A phenylalanine, the only aromatic residue of the site, sits among valines and acidic side chains on the strands of the target, a glycine cleavage system H protein from the Terrabacteria group. The binder is a helical minibinder of 88 residues. All structures and binding changes described here come from computation, not from laboratory measurement.

Target: MTGVAAPPRQGPRRPLARNREGGRELAEEHYPEDLKYHPEHDWARVEDGTATFGITWYAQDSLGEVVFFDAPEVGAQVRKDEPYAEVESVKAVSDVFAPLSGEVIAVNEELADKPELINEDPYGRGWLVRVRLSDPSEIDELLDAAAYRDLLQSSE

Starting binder: SYEERLLEELERNLEKAIEKAEEMAEELASGENREEDLENIEDRAIRRADKLVEKLLKRSPDRERIKRAAEERVRRAWDRFREEIYRR

Predicted starting complex, target first:
Amino acid sequence: MTGVAAPPRQGPRRPLARNREGGRELAEEHYPEDLKYHPEHDWARVEDGTATFGITWYAQDSLGEVVFFDAPEVGAQVRKDEPYAEVESVKAVSDVFAPLSGEVIAVNEELADKPELINEDPYGRGWLVRVRLSDPSEIDELLDAAAYRDLLQSSE
Amino acid sequence: SYEERLLEELERNLEKAIEKAEEMAEELASGENREEDLENIEDRAIRRADKLVEKLLKRSPDRERIKRAAEERVRRAWDRFREEIYRR
């Protein structure tokens, strides 16, 4: 199980019709339909009692060039809606919030050498951690892609 | 030894952190606020180095000895960074 699949690089359908700020934030190819999303701009790919976490295309676009990922340790406990890591870009240092609760079972070791993968492939090689879920009912609290896109449109 | 591998890993990661701080200095610390921008870049880089040492110490059975060795490597990395960024 790889835990990560790159979103398809499909041609745009009508990505910018209703959003002029940022424009590209609402394109369907930026928010894969098979993921769950958190309002703090984190994604989760849920598979058989585990989940892979990352930050969304919107989050990486807002941060700019990522230069450092401060990963948790394998074995660390994370709690939904609480910070578990940090991402540092040229512009700022930002907390990364856990979309689901559990125990970290893997960390993306590529990010030590190539933190820019978070910008280049946020849903694929830019994954952050994998977690064994402690409360699968929390999945129902996350947004699907349509709801997440609605969130982005209604936020400022 | 295992501890030697940990210290070598720390040195590689410190070198990367310094390289990124130098890149940030080129992009951010120009113009009228140069001194303040460089101080901010340095503070962030120090914070990154502290986190790297902390992670190394969690993996070492002889925390006190490896801590002294790690601090020496951090000190040398910072001497190089300050020489490069603040100029002679």

At the start, the binder's second helix sets Arg44, Arg47, Arg48, Lys51 and Lys55 against the target's Asp70, Glu86 and Glu88, with Arg48 also resting on that phenylalanine, Phe68. From the first helix, Lys16, Lys20 and Leu28 meet the target's Asp113, Val67 and Val90, respectively. Each candidate is made from and compared with the template, the best design so far.

## Candidate 1

Arg48Glu/Lys51Gln is strongly disfavored by the calculation. In the template, Arg48 forms a salt bridge with the target's Glu88, and Lys51 pairs with Asp70 and Glu86. The mutant cannot be placed reliably, plausibly because it removes two positive charges and adds a negative one opposite an acidic surface.

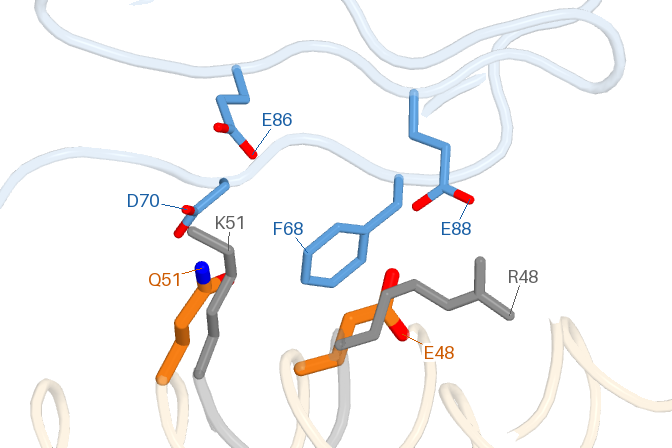
Arg48Glu/Lys51Gln overlaid on the template's pose near target Phe68, Asp70, Glu86 and Glu88, with old side chains gray, new ones orange and target residues blue. Each close-up shows one of several predicted models, with close polar atoms joined by dashes; the description keeps to bonds found in a majority of the models.

## Candidate 2

Arg44Lys/Arg48Met is expected to hurt badly, and its position on the target is uncertain. Arg44 normally pairs with the target's Glu88 and hydrogen-bonds to the backbone of Ser89 and Val90. Lysine keeps the charge but lacks the branched guanidinium group suited to that network, while methionine at 48 can offer packing but no salt bridge.

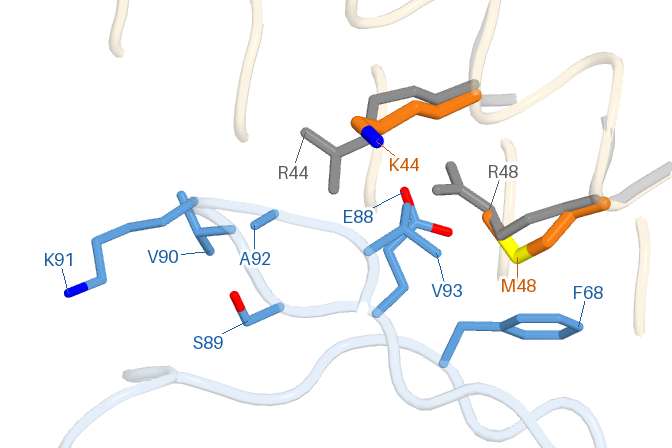
Arg44Lys/Arg48Met overlaid on the template's pose, with target Phe68, Glu88, Ser89 and Val90.

## Candidate 3

Glu27Asp/Arg44Met is predicted to destabilize the complex. The first mutation shortens a side chain near the target's like-charged Glu65 but keeps its charge. The second removes Arg44's polar head, the likelier cause, though no dependable binding geometry emerges to confirm it.

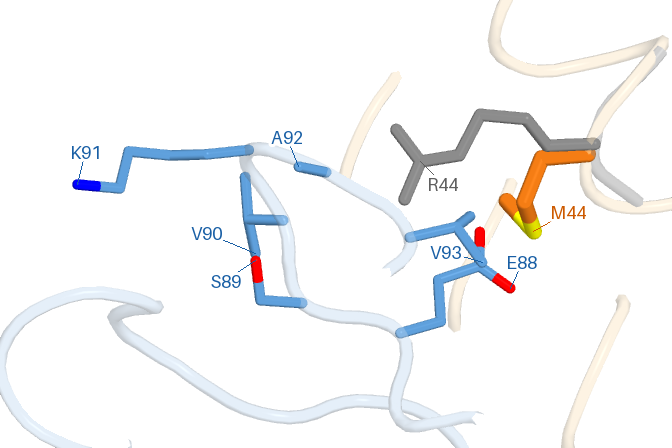
Arg44Met overlaid on the template's pose beside target Glu88, Ser89 and Val90.

## Candidate 4

Ala21Tyr/Ala77Ser is expected to enhance affinity greatly and becomes the template. Ala21, on the first helix, makes no lasting contact, whereas Tyr21 lies against the target's Phe68 and Glu88 and hydrogen-bonds to the latter. A ring tipped with a hydroxyl suits this pairing of aromatic and acidic neighbors. Position 77, on the third helix, stays off the interface, so tyrosine probably supplies the gain, although it is not tested alone.

The binder also shifts. Its Ala17 now meets target Phe68, Arg48 gains a salt bridge to Asp70, and Glu23 moves away from the like charge of Glu65. Lys16 and Arg48 lose their packing against Asp113 and Glu88, respectively, but keep those salt bridges.

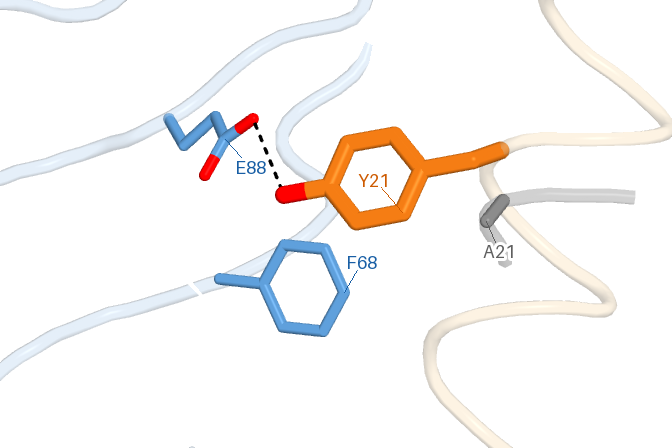
Ala21Tyr with target Phe68 and Glu88.

## Candidate 5

With Tyr21Gln/Lys55Phe, the complex is predicted to be much less stable, and no arrangement is trustworthy. Glutamine can hydrogen-bond but has no ring to lay against the target's Phe68. Since Lys55 has no persistent contact in this template, the loss of tyrosine is the more likely cause.

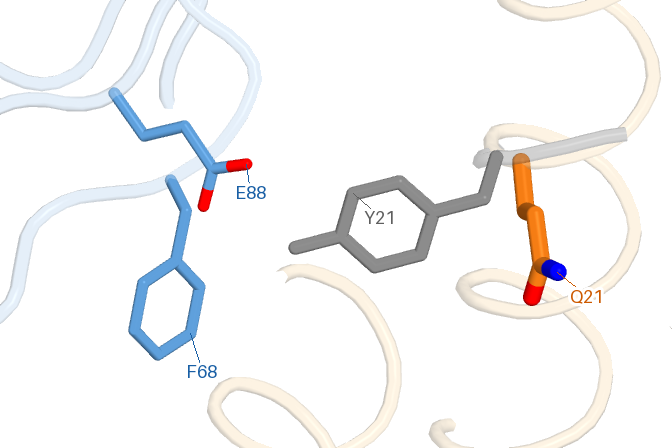
Tyr21Gln with target Phe68 and Glu88.

## Candidate 6

The calculation heavily disfavors Arg44His/Arg48Thr and leaves the docking unresolved. Both replacements are shorter than arginine and largely or wholly uncharged. They probably cannot maintain Arg44's bonds to the target's Glu88 and backbone, or Arg48's reach to both Asp70 and Glu88.

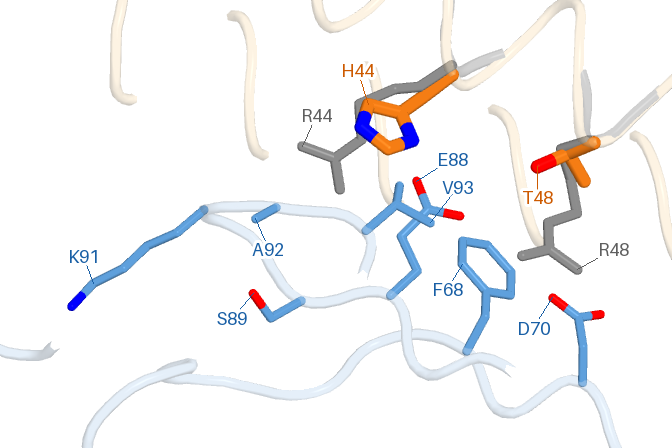
Arg44His/Arg48Thr overlaid on the template's pose near target Phe68, Asp70, Glu88 and Ser89.

## Candidate 7

Lys51Pro/Lys55Gln is expected to reduce affinity sharply. Lys51's salt bridges to the target's Asp70 and Glu86 disappear, and Gln55 only grazes Glu73. Beyond the lost charge, proline may disturb the second helix because it lacks a backbone amide hydrogen.

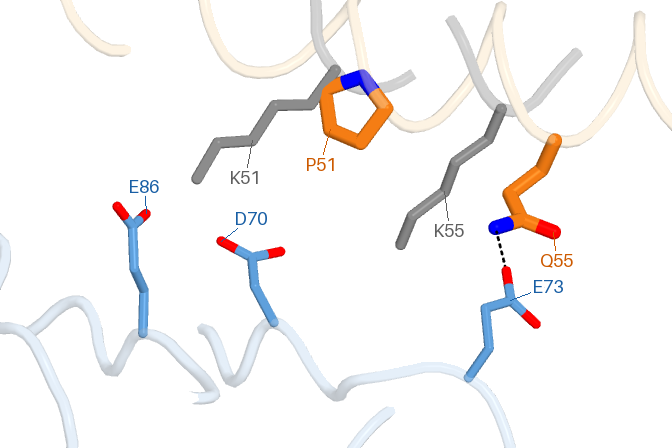
Lys51Pro/Lys55Gln with target Asp70, Glu73 and Glu86.

## Candidate 8

Arg44Phe/Arg48Phe is predicted to destabilize the complex severely, leaving no credible placement. The arginines do pack against the target's Val93 and Phe68, which rings could in principle also do. Phenylalanine, however, offers neither charge nor hydrogen bonds to the surrounding carboxylates.

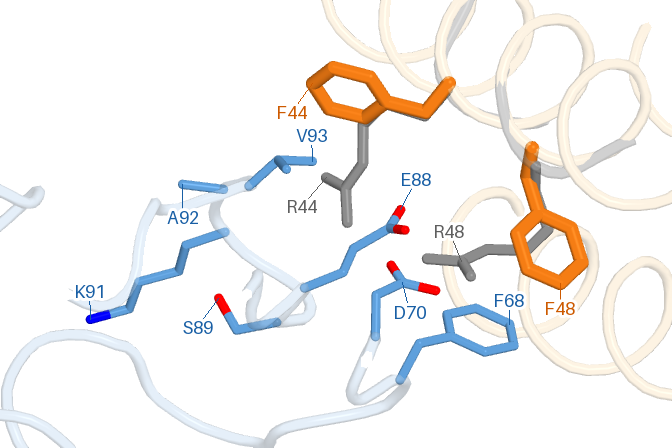
Arg44Phe/Arg48Phe overlaid on the template's pose near target Phe68, Asp70, Glu88 and Val93.

## Candidate 9

Arg44Tyr/Lys51Leu is expected to hurt a great deal, and its orientation is unclear. Arg48 remains, but the salt bridges from 44 to the target's Glu88 and from 51 to Asp70 and Glu86 are no longer possible. One arginine appears insufficient for this acidic patch.

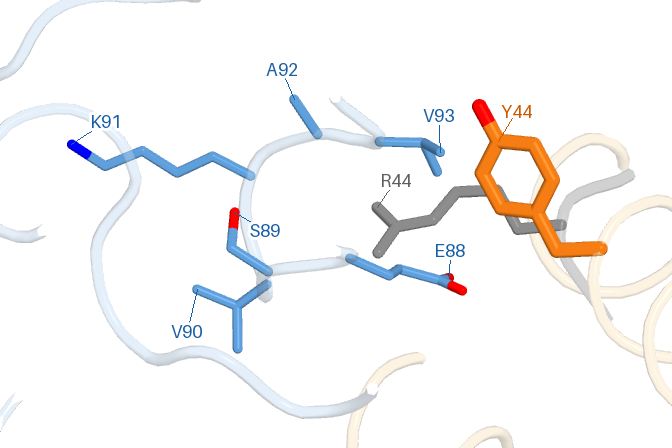
Arg44Tyr overlaid on the template's pose beside target Glu88, Ser89, Val90 and Val93.

## Candidate 10

Arg44Gly/Arg48Gln is disfavored by a wide margin, with no well-defined complex. Glycine removes the side chain that binds the target's Glu88 and backbone, and it tends to loosen helices. Glutamine at 48 is polar but cannot form arginine's salt bridges.

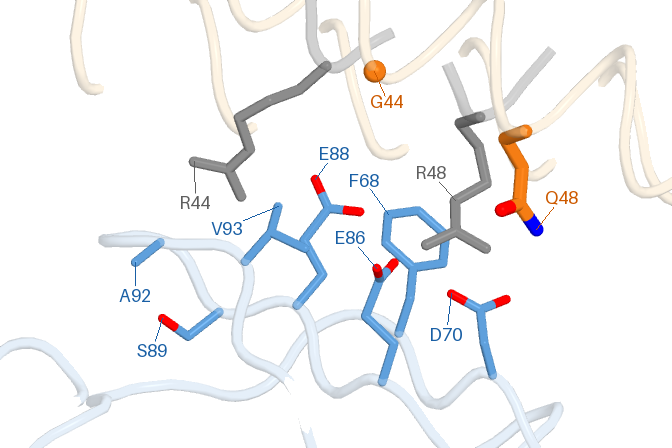
Arg44Gly/Arg48Gln overlaid on the template's pose near target Phe68, Asp70, Glu88 and Ser89.

## Candidate 11

A large drop in affinity is predicted for Lys16Gln/Met24Tyr. Lys16's salt bridge to the target's Asp113 dwindles to a faint contact from glutamine. Tyr24 rests on target Val90 as methionine does, but the binder shifts, perhaps to accommodate the stiffer, bulkier ring. Either mutation could be responsible.

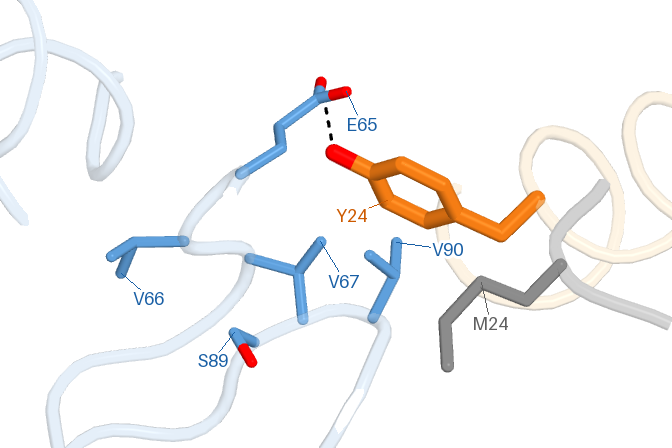
Met24Tyr with target Glu65, Val67 and Val90.

## Candidate 12

Lys16Arg/Tyr21Met is expected to reduce affinity substantially. Arg16 keeps the salt bridge to the target's Asp113 and adds packing, but Met21 makes none of tyrosine's contacts. The binder moves, losing the links from Ala17 to target Phe68 and from Arg48 to Asp70, while its Glu23 and Glu27 approach target Glu65. This undoes much of what candidate 4 gains, suggesting that Tyr21 sets the binder's position.

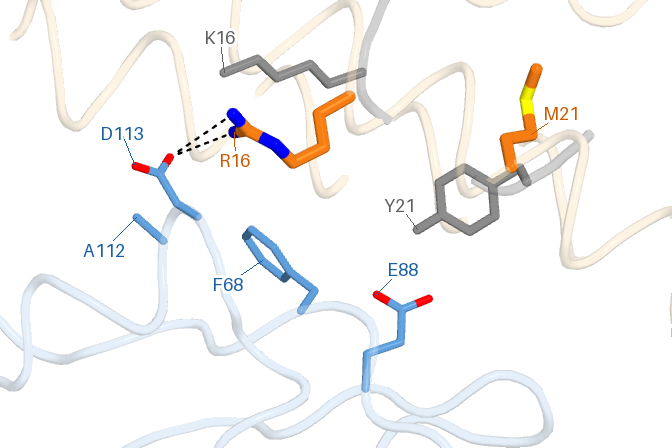
Lys16Arg/Tyr21Met with target Phe68, Glu88 and Asp113.

## Candidate 13

The calculation strongly disfavors Arg48Asn/Lys58Arg. The short asparagine only brushes the target's Phe68 and Glu88, and both salt bridges from position 48 vanish. Arg58, in a binder loop, turns a marginal contact with target Glu73 into a salt bridge, and Lys55 pairs with Asp70. These peripheral gains apparently cannot replace the central arginine.

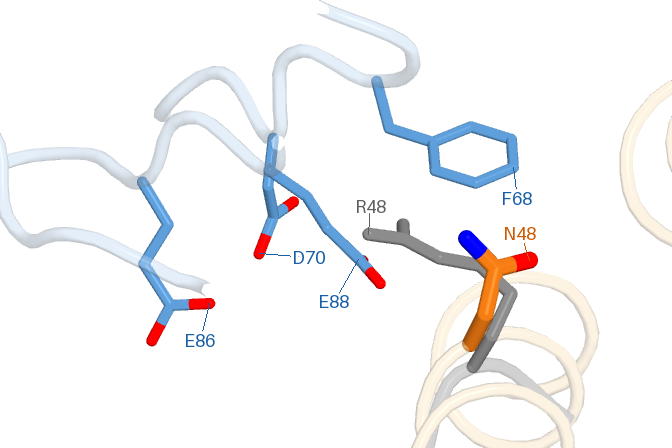
Arg48Asn with target Phe68, Asp70, Glu86 and Glu88.

## Candidate 14

Lys20Tyr/Arg48Ile is expected to hurt considerably and yields no reliable geometry. Both original side chains lie against the target's Phe68, and the replacements make its surroundings more hydrophobic. Isoleucine cannot pair with Asp70 or Glu88, which may suffice to explain the result, so the effect of Tyr20 is unknown.

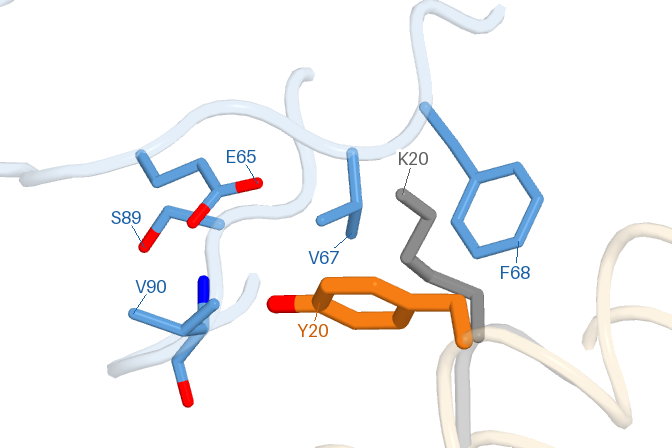
Lys20Tyr overlaid on the template's pose near target Glu65, Val67 and Phe68.

## Candidate 15

Major destabilization is predicted for Arg44Ile/Arg48Val, whose placement is again doubtful. Short, branched hydrocarbons replace the arginines that bond to the target's Asp70, Glu88 and backbone. They probably leave those polar groups without partners, and they are also poorer helix formers.

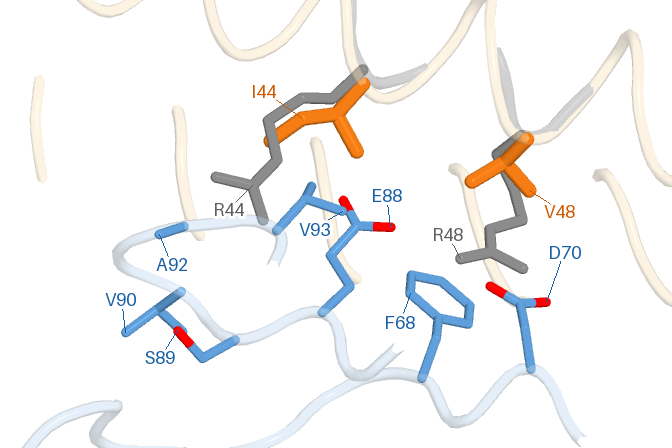
Arg44Ile/Arg48Val overlaid on the template's pose near target Phe68, Asp70, Glu88 and Val90.

## Candidate 16

Lys20Phe/Lys51His is expected to weaken binding greatly, and the binder finds no convincing position. Phenylalanine replaces a flexible chain lying on the target's Phe68. Histidine, shorter than lysine and mostly neutral, is unlikely to bridge Asp70 and Glu86. The two effects cannot be separated.

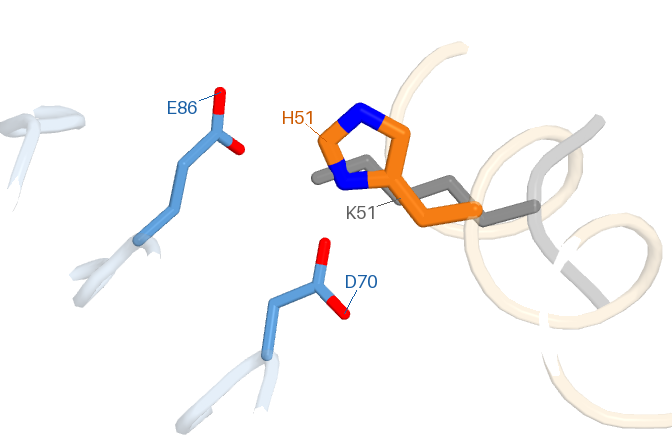
Lys51His with target Asp70 and Glu86.

## Candidate 17

Lys20Leu/Tyr21Ser is heavily disfavored by the calculation. Leu20 packs against the target's Val67 instead of Phe68, and Ser21 makes no lasting contact, so a hydroxyl without the ring's reach seems inadequate. As in candidate 12, Ala17 loses target Phe68 and Arg48 loses Asp70. The binder's Leu28 gains contact with Val90, while Glu27 nears the like-charged Glu65.

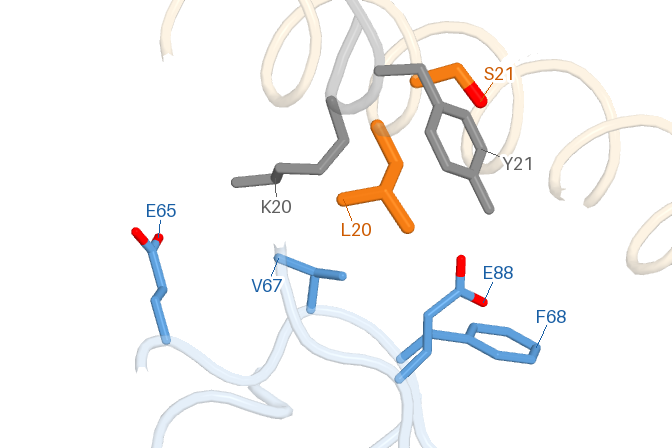
Lys20Leu/Tyr21Ser with target Glu65, Val67, Phe68 and Glu88.

## Candidate 18

Arg34Leu/Glu39Arg is expected to help and becomes the template. Neither position, both on the second helix, contacts the target steadily before or after. The only new proximity is an unfavorable one, between the binder's Glu27 and the target's Glu65, so contacts do not explain the gain. A more positive net charge or a steadier helix might contribute.

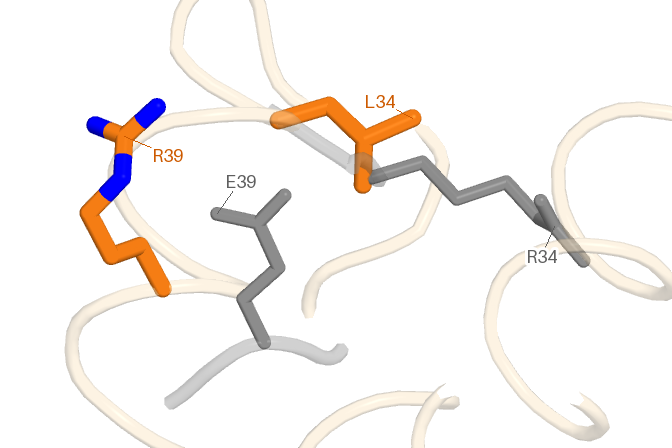
Arg34Leu/Glu39Arg, with no target residue close enough to be drawn.

## The resulting design

Candidate 18 is the best overall, carrying Ala21Tyr/Arg34Leu/Glu39Arg/Ala77Ser. It is predicted to bind far better than the starting binder, with a confidently modelled interface.

Final binder: SYEERLLEELERNLEKAIEKYEEMAEELASGENLEEDLRNIEDRAIRRADKLVEKLLKRSPDRERIKRAAEERVRRSWDRFREEIYRR

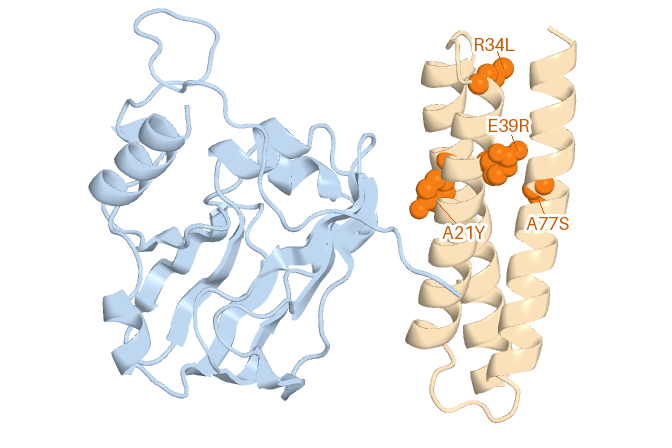
The whole final complex, with the target pale blue, the binder pale orange and side chains that differ from the start as orange spheres.

## What the target wants

The predictions favor long, positively charged side chains on the second helix: Arg44 for the target's Glu88 and the backbone of Ser89 and Val90, Arg48 for Phe68, Asp70 and Glu88, and Lys51 for Asp70 and Glu86. Every candidate that replaces one of them is disfavored, though always with a second mutation present.

On the first helix, they favor tyrosine at 21, combining packing on the target's Phe68 with a hydrogen bond to Glu88. The binder's Ala17, Lys20 and Met24 cover the nonpolar patch of Phe68, Val67 and Val90. At the edges, Lys16 and Lys58 pair with the target's Asp113 and Glu73.

The calculations argue against neutral or acidic residues at 44, 48 and 51, proline within the second helix, and glutamine, methionine or serine in place of Tyr21. Extra peripheral salt bridges are not expected to make up for losing these central contacts.